User: The target is a DUF4258 domain-containing protein from a Chitinophagaceae bacterium: MSSPNNKPDDFNRSATHIIYSKHAHCRMDCRYINEEEVKEILTNGKVNKSKIETDNRGTTFPVEGITQGHHLRIVFAPKGDDAVEVVTCIDLDRDWPCHCN

The starting nanobody, numbered sequentially along its chain, is: QVQLVESGGGLVRTGGSLRLSCAASGSSLSKYLVKWYRQAPGLQREWIATIPPGQPPTYASSVEGRFTGSRENEETVYLYLNNLEPEDTAVYYCEVTGGGSSRTYWGQGTQVTVSS

Computed backbone of the complex, before any changes:
Amino acid sequence: MSSPNNKPDDFNRSATHIIYSKHAHCRMDCRYINEEEVKEILTNGKVNKSKIETDNRGTTFPVEGITQGHHLRIVFAPKGDDAVEVVTCIDLDRDWPCHCN
Amino acid sequence: QVQLVESGGGLVRTGGSLRLSCAASGSSLSKYLVKWYRQAPGLQREWIATIPPGQPPTYASSVEGRFTGSRENEETVYLYLNNLEPEDTAVYYCEVTGGGSSRTYWGQGTQVTVSS
């Protein structure tokens, strides 16, 4: 059972269904982030607890790690028992022009 | 579909140099992010270099300072291998990412063999 005094600070990292929003695909394209990298971060990345956000739509978990020479932050939102949604993807080392609004 | 061809491998002695090429059949690579990997027999594939469009390359620590990625034209991405050692012996692959779908494509590889 979760503690009554704490926000969630992790989520199901073993989810087998990854949902990519239209905005996530756009960011992956302009930032050259592929699905294999997203899966690696989901499994092996470290949650940045200071950037966990909760609103009326739910909680998002930013997960950070290095994969294939990329230093990335992938923001996941849990969606039911065995699925997560990718909300956005950030390259922590490089600036990329993106127009995904 | 993008068809990739790696070339430029061969047999060299320790301390030698080679230039590998990654080219796409019928397409330019100017808008693609290119990565280089290598795989020695019985080992897992190892990432060694990333050569993004319009930004500096990055390298695995095992090859940094010895290997240099270069975009000298729009059709071909190069990897210069200097000060080769026997542990650099592997099949070298390029991978490209882009084309508006985050899809990746791989070549068939080019063999590099470094003798003592």

Model: All structures and binding effects here are computed estimates, with no experimental test behind them.

User: What do the nanobody swaps K35N and P56D do?

Model: They are expected to reduce affinity. In CDR1, Lys35 forms a salt bridge with target Glu37 and hydrogen-bonds to Gln68; in CDR2, the Pro56 backbone bonds to target Arg94. Shorter, uncharged asparagine cannot supply that salt bridge, but the variant's pose is too uncertain to show which swap matters.

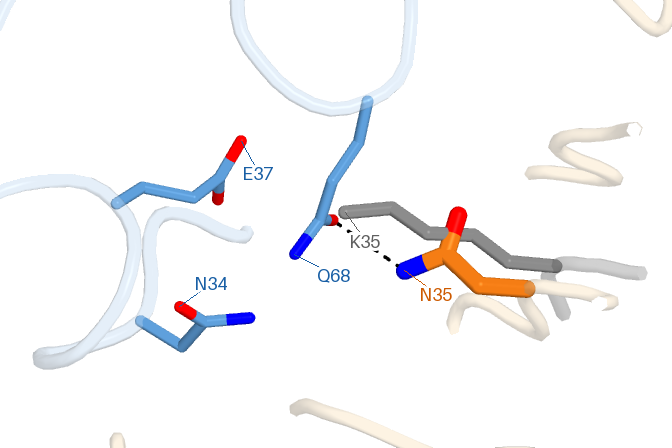
K35N near target Asn34, Glu37 and Gln68, with the old side chain gray, the new one orange and target residues blue. In every panel, a dashed line is a polar contact in that particular model; the text goes by what most predictions agree on, which may be fewer bonds.

User: What about L33F with T58S?

Model: The predicted effect is strongly negative. Leu33 in CDR1 rests against target Tyr32, and Thr58 in CDR2 hydrogen-bonds to target Arg94. A rigid phenyl ring may fit poorly beside Tyr32, though no reliable pose emerges to confirm that.

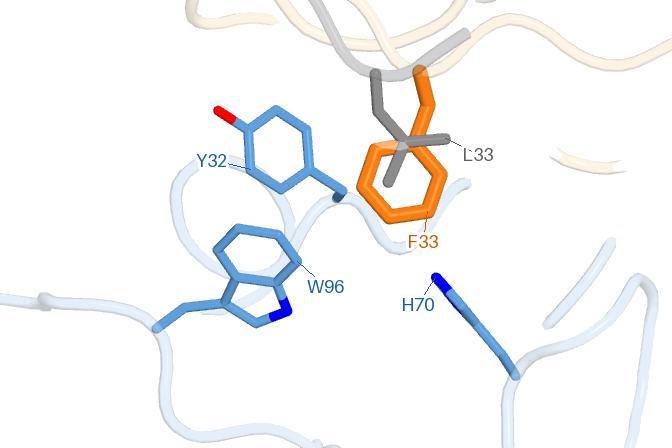
L33F beside target Tyr32, His70 and Trp96.

User: And T50I with E95L?

Model: Predicted affinity is essentially unchanged. Thr50 in CDR2 only grazes the target, whereas isoleucine packs against its Gly69 and His70. Leucine at CDR3 position 95 removes a negative charge near target Glu36 but makes no lasting contact. Both look helpful, so the contacts leave the result unexplained.

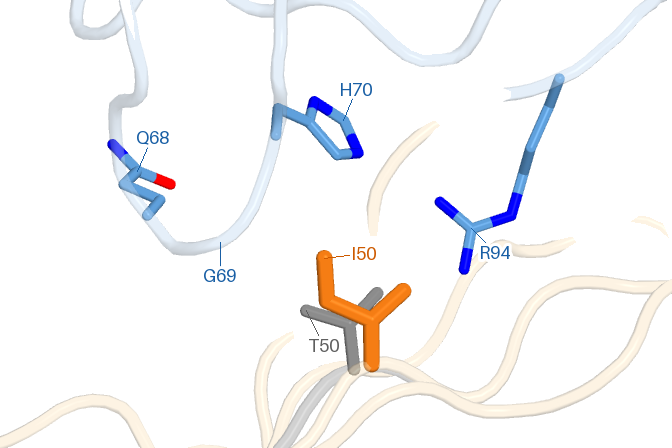
T50I among target Gln68, Gly69, His70 and Arg94.

User: How does Q55Y with T58S fare?

Model: This pair is expected to enhance affinity, and becomes the working design. Like glutamine, Tyr55 in CDR2 lies against target Arg94 and Trp96 and bonds to the Asp95 backbone, but its ring may suit those flat side chains better. Ser58 trades the Arg94 bond for packing on target Gly69. Nearby, binder Thr50 gains a bond to the target's Gln68 backbone and Pro53 reaches its Trp96, although Ser102 loses a bond to its Asp29.

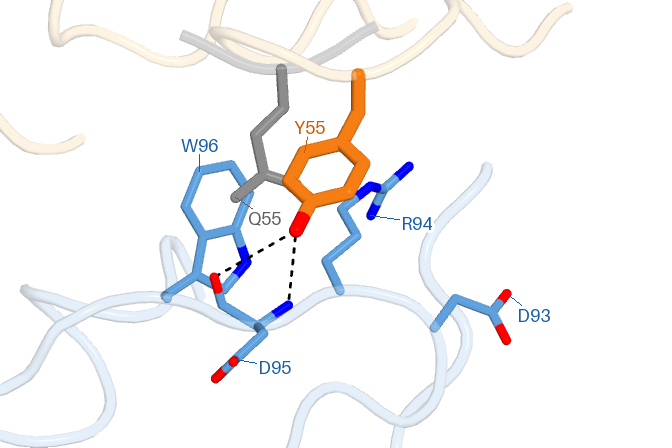
Q55Y with target Asp93, Arg94, Asp95 and Trp96.

User: What happens with S58G and G100N?

Model: Expected affinity falls sharply. Glycine removes the side chain that meets target Gly69, while asparagine adds one in CDR3, where Gly100 brushes target Asp29. Without a dependable pose, either could be responsible.

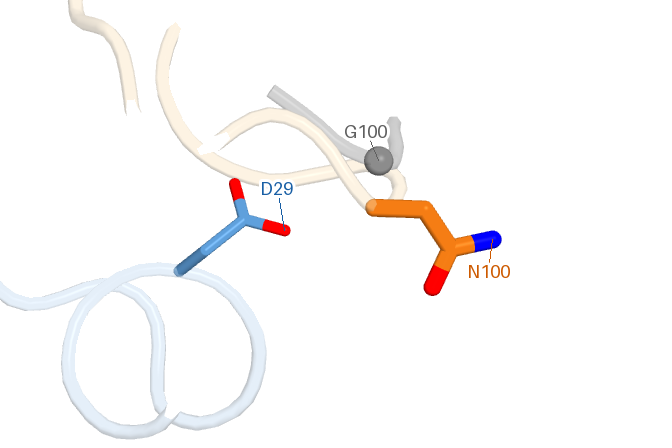
G100N near target Asp29.

User: And G98S with T104S, both in CDR3?

Model: The predicted effect is neutral. Ser98, like glycine, only skims target Asp29 and Tyr32. Ser104 gives up threonine's packing on target Asn34, and binder Thr97 and Ser101 also lose contacts, apparently at little net cost. Neither swap is kept.

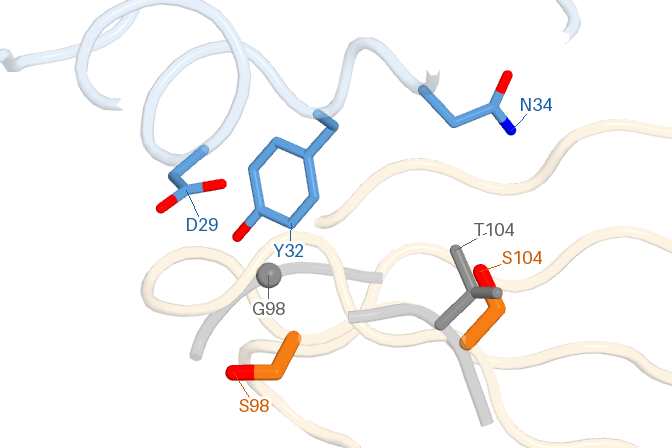
G98S and T104S with target Asp29, Tyr32 and Asn34.

User: What if G98S comes with T97R?

Model: Here the predicted effect is positive, and both swaps join the working design. Thr97 in CDR3 simply packs against target Tyr32. The long, positive arginine keeps that contact, forms a salt bridge with Asp29 and bonds to the backbones of Met28 and Ile33. Binder Gly100 also pairs its backbone with Asp29's, replacing a bond from Ser101. Ser98 remains peripheral, so arginine is the likelier contributor, though it is never tried alone.

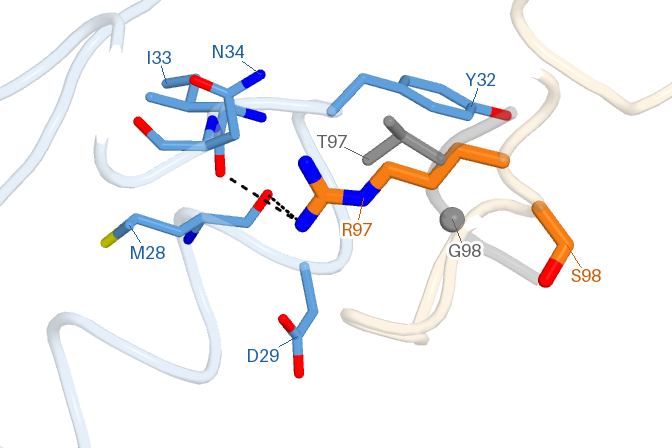
T97R and G98S with target Met28, Asp29, Tyr32, Ile33 and Asn34.

User: How about S101M and R103P in the same loop?

Model: They are expected to enhance affinity and are carried forward. Ser101 hardly reaches target Asp29, whereas methionine spreads across His25, Met28, Asp29 and Glu35 and bonds to Asp29 through its backbone. Binder Gly100 and Ser102 add bonds to Asp29, while Arg97 loses its salt bridge and its Met28 and Tyr32 contacts. Position 103 has no steady contact either way, but proline may stiffen the loop.

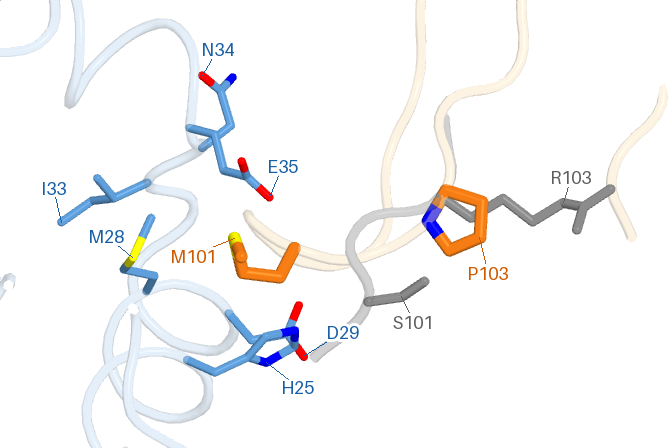
S101M and R103P, with the old binder overlaid on the new pose, near target His25, Met28, Asp29 and Glu35.

User: What do S98T and S102W do?

Model: A large drop in affinity is predicted. Ser102 bonds to target Asp29 through both backbone and hydroxyl; neither tryptophan nor Thr98 holds a steady contact. Binder Gly100 and Met101 also lose bonds to Asp29, suggesting that the added bulk displaces CDR3.

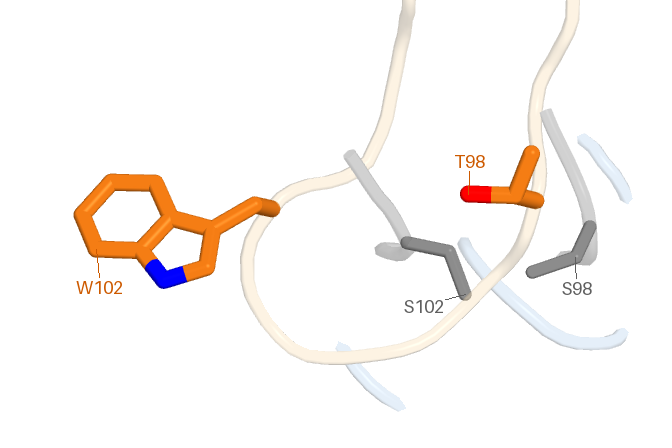
S102W and S98T, with the old binder overlaid on the new pose and no target residue close enough to draw.

User: And T50K with S98D?

Model: The predicted effect is heavily negative. Both serine and threonine touch the target only lightly here, at Tyr32 and Gln68 respectively. Lysine might crowd the Gln68 loop, and aspartate might repel target Asp29, but the pose is too uncertain to tell.

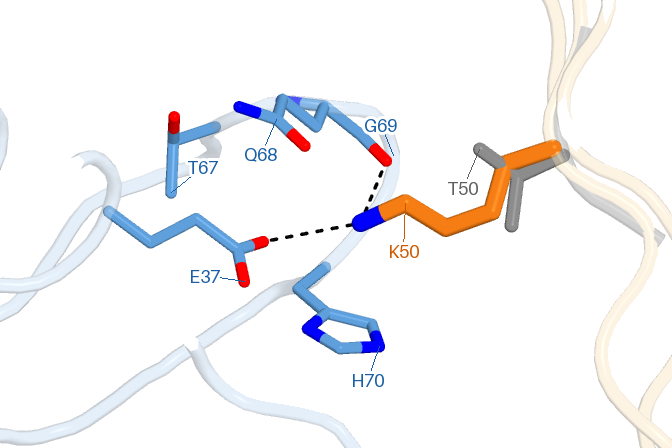
T50K near target Glu37, Gln68, Gly69 and His70.

User: What about L33M with T104S?

Model: This variant is expected to enhance affinity and becomes the working design. Met33 packs against target Tyr32 as leucine does, perhaps more adaptably, and position 104 now has no stable contact with either side chain. The gains appear elsewhere: binder Arg97 forms a salt bridge with target Glu36, framework Tyr37 packs against Gln68, and Pro52 against Arg94. The contacts don't reveal which swap causes this.

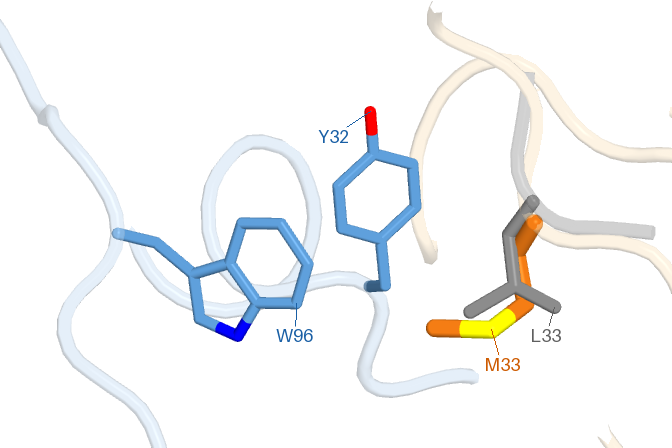
L33M beside target Tyr32 and Trp96.

User: How do T50E and S102D fare?

Model: They are expected to reduce affinity greatly. Glu50 replaces threonine's bond to the target's Gln68 backbone with a His70 bond and an Arg94 salt bridge, but sits near negative Glu37. Asp102 trades serine's bonds to target Asp29 for a like-charge encounter. Repulsion plausibly outweighs the new contacts.

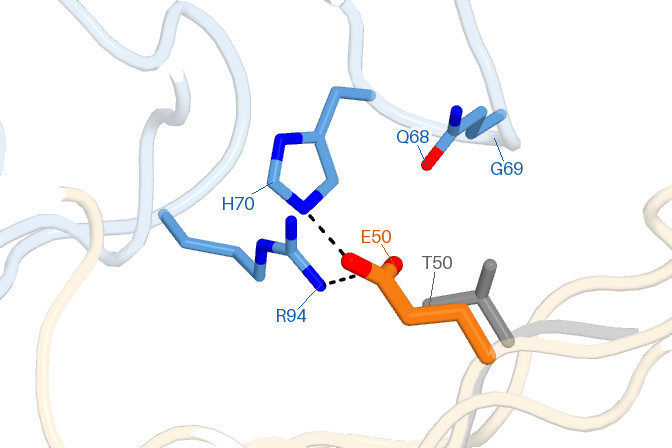
T50E among target Gln68, Gly69, His70 and Arg94.

User: And K31Y with G100P?

Model: Predicted affinity suffers badly, and the pose becomes unreliable. Both original residues bind through their backbones: Lys31 in CDR1 to target Tyr32, and Gly100 to target Asp29. Proline lacks an amide hydrogen and restricts the backbone, so it could disrupt that pairing, though Tyr31 may contribute too.

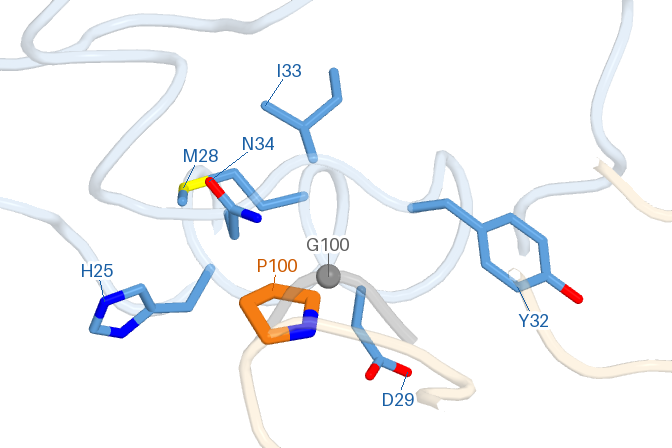
G100P near target His25, Met28, Asp29 and Tyr32.

User: What happens with R97S and G100S?

Model: The predicted effect is markedly negative. Ser97 loses arginine's salt bridge with target Glu36 and its packing on Asn34. Ser100 adds bonds to the target's Met28 and Ile33 backbones, but binder Met101 slips off Glu35 and Ser102 loses a bond to Asp29. Extra hydrogen bonds apparently cannot offset those losses.

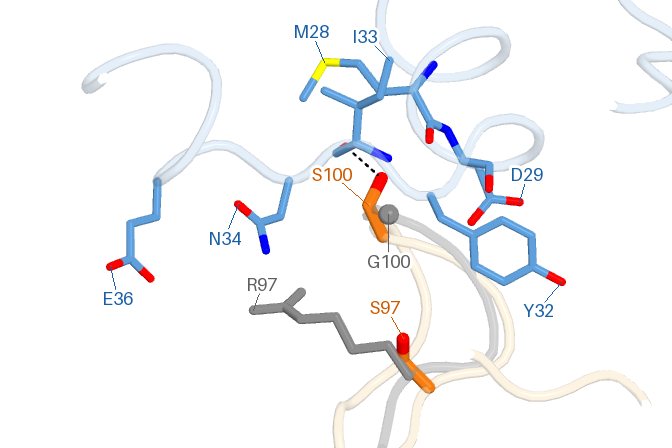
G100S and R97S with target Met28, Asp29, Ile33, Asn34 and Glu36.

User: What about reverting with M33L and M101S?

Model: That is expected to reduce affinity. Leu33 still meets target Tyr32. Ser101 retains its Asp29 contacts and bonds to the His25 backbone, but gives up packing on His25, Met28 and Glu35. Binder Pro52 also leaves target Arg94. This supports the methionines as a pair without separating their contributions.

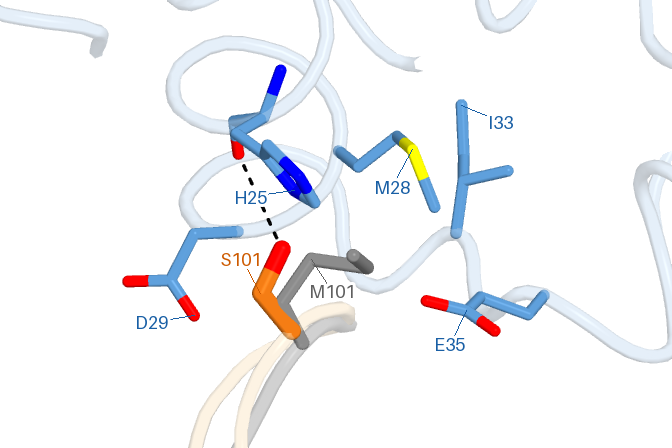
M101S near target His25, Met28, Asp29 and Glu35.

User: And G99P with G100K?

Model: The predicted effect is very negative. Pro99 packs against target Tyr32, which glycine only brushes, but Lys100 loses glycine's bonds to Asp29 despite its complementary charge. Binder Arg97 loses its Glu36 salt bridge, and Met101 its Met28 packing and Asp29 bond. The loop's shape may depend on these glycines.

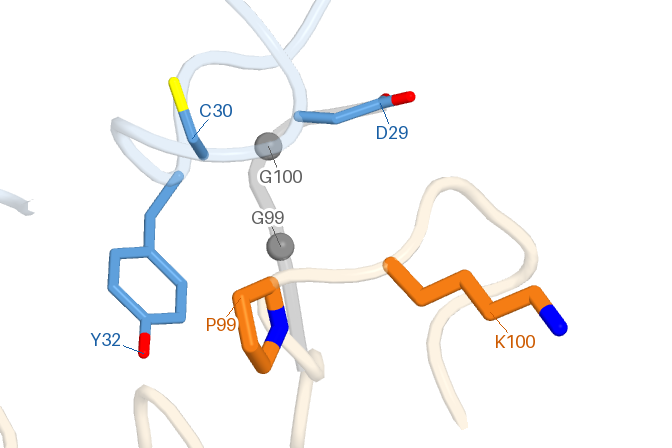
G100K and G99P, with the old binder overlaid on the new pose, near target Asp29, Cys30 and Tyr32.

User: Which design is best overall, and what does this target want?

Model: The best carries L33M, Q55Y, T58S, T97R, G98S, S101M, R103P and T104S. It has a confidently modeled interface and is predicted to bind far better than the start: QVQLVESGGGLVRTGGSLRLSCAASGSSLSKYMVKWYRQAPGLQREWIATIPPGYPPSYASSVEGRFTGSRENEETVYLYLNNLEPEDTAVYYCEVRSGGMSPSYWGQGTQVTVSS

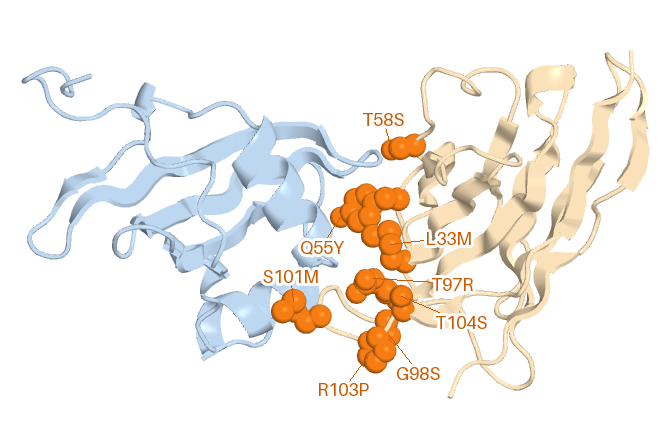
The final complex, with the target pale blue, the binder pale orange and changed side chains as orange spheres.

Since swaps come in pairs, individual preferences are inferences. Around target Asp29, the predictions favor binder Gly100 for backbone bonding, a long hydrophobic Met101 reaching His25 and Met28, and a small hydroxyl-bearing Ser102. They favor positive Arg97 and Lys35 opposite target Glu36 and Glu37, and flexible Met33 against Tyr32, which the Lys31 backbone also holds. Binder Tyr55, Pro52 and Pro53 supply rings for the target's Arg94–Trp96 patch, while Tyr37, Trp47 and the small, polar Thr50 and Ser58 hold its Gln68–Gly69 loop.

The predictions argue against replacing binder Gly100, putting charge at position 50, adding bulk or negative charge at 102, placing large rigid rings at 33, and removing the positive side chains that face the target's glutamates.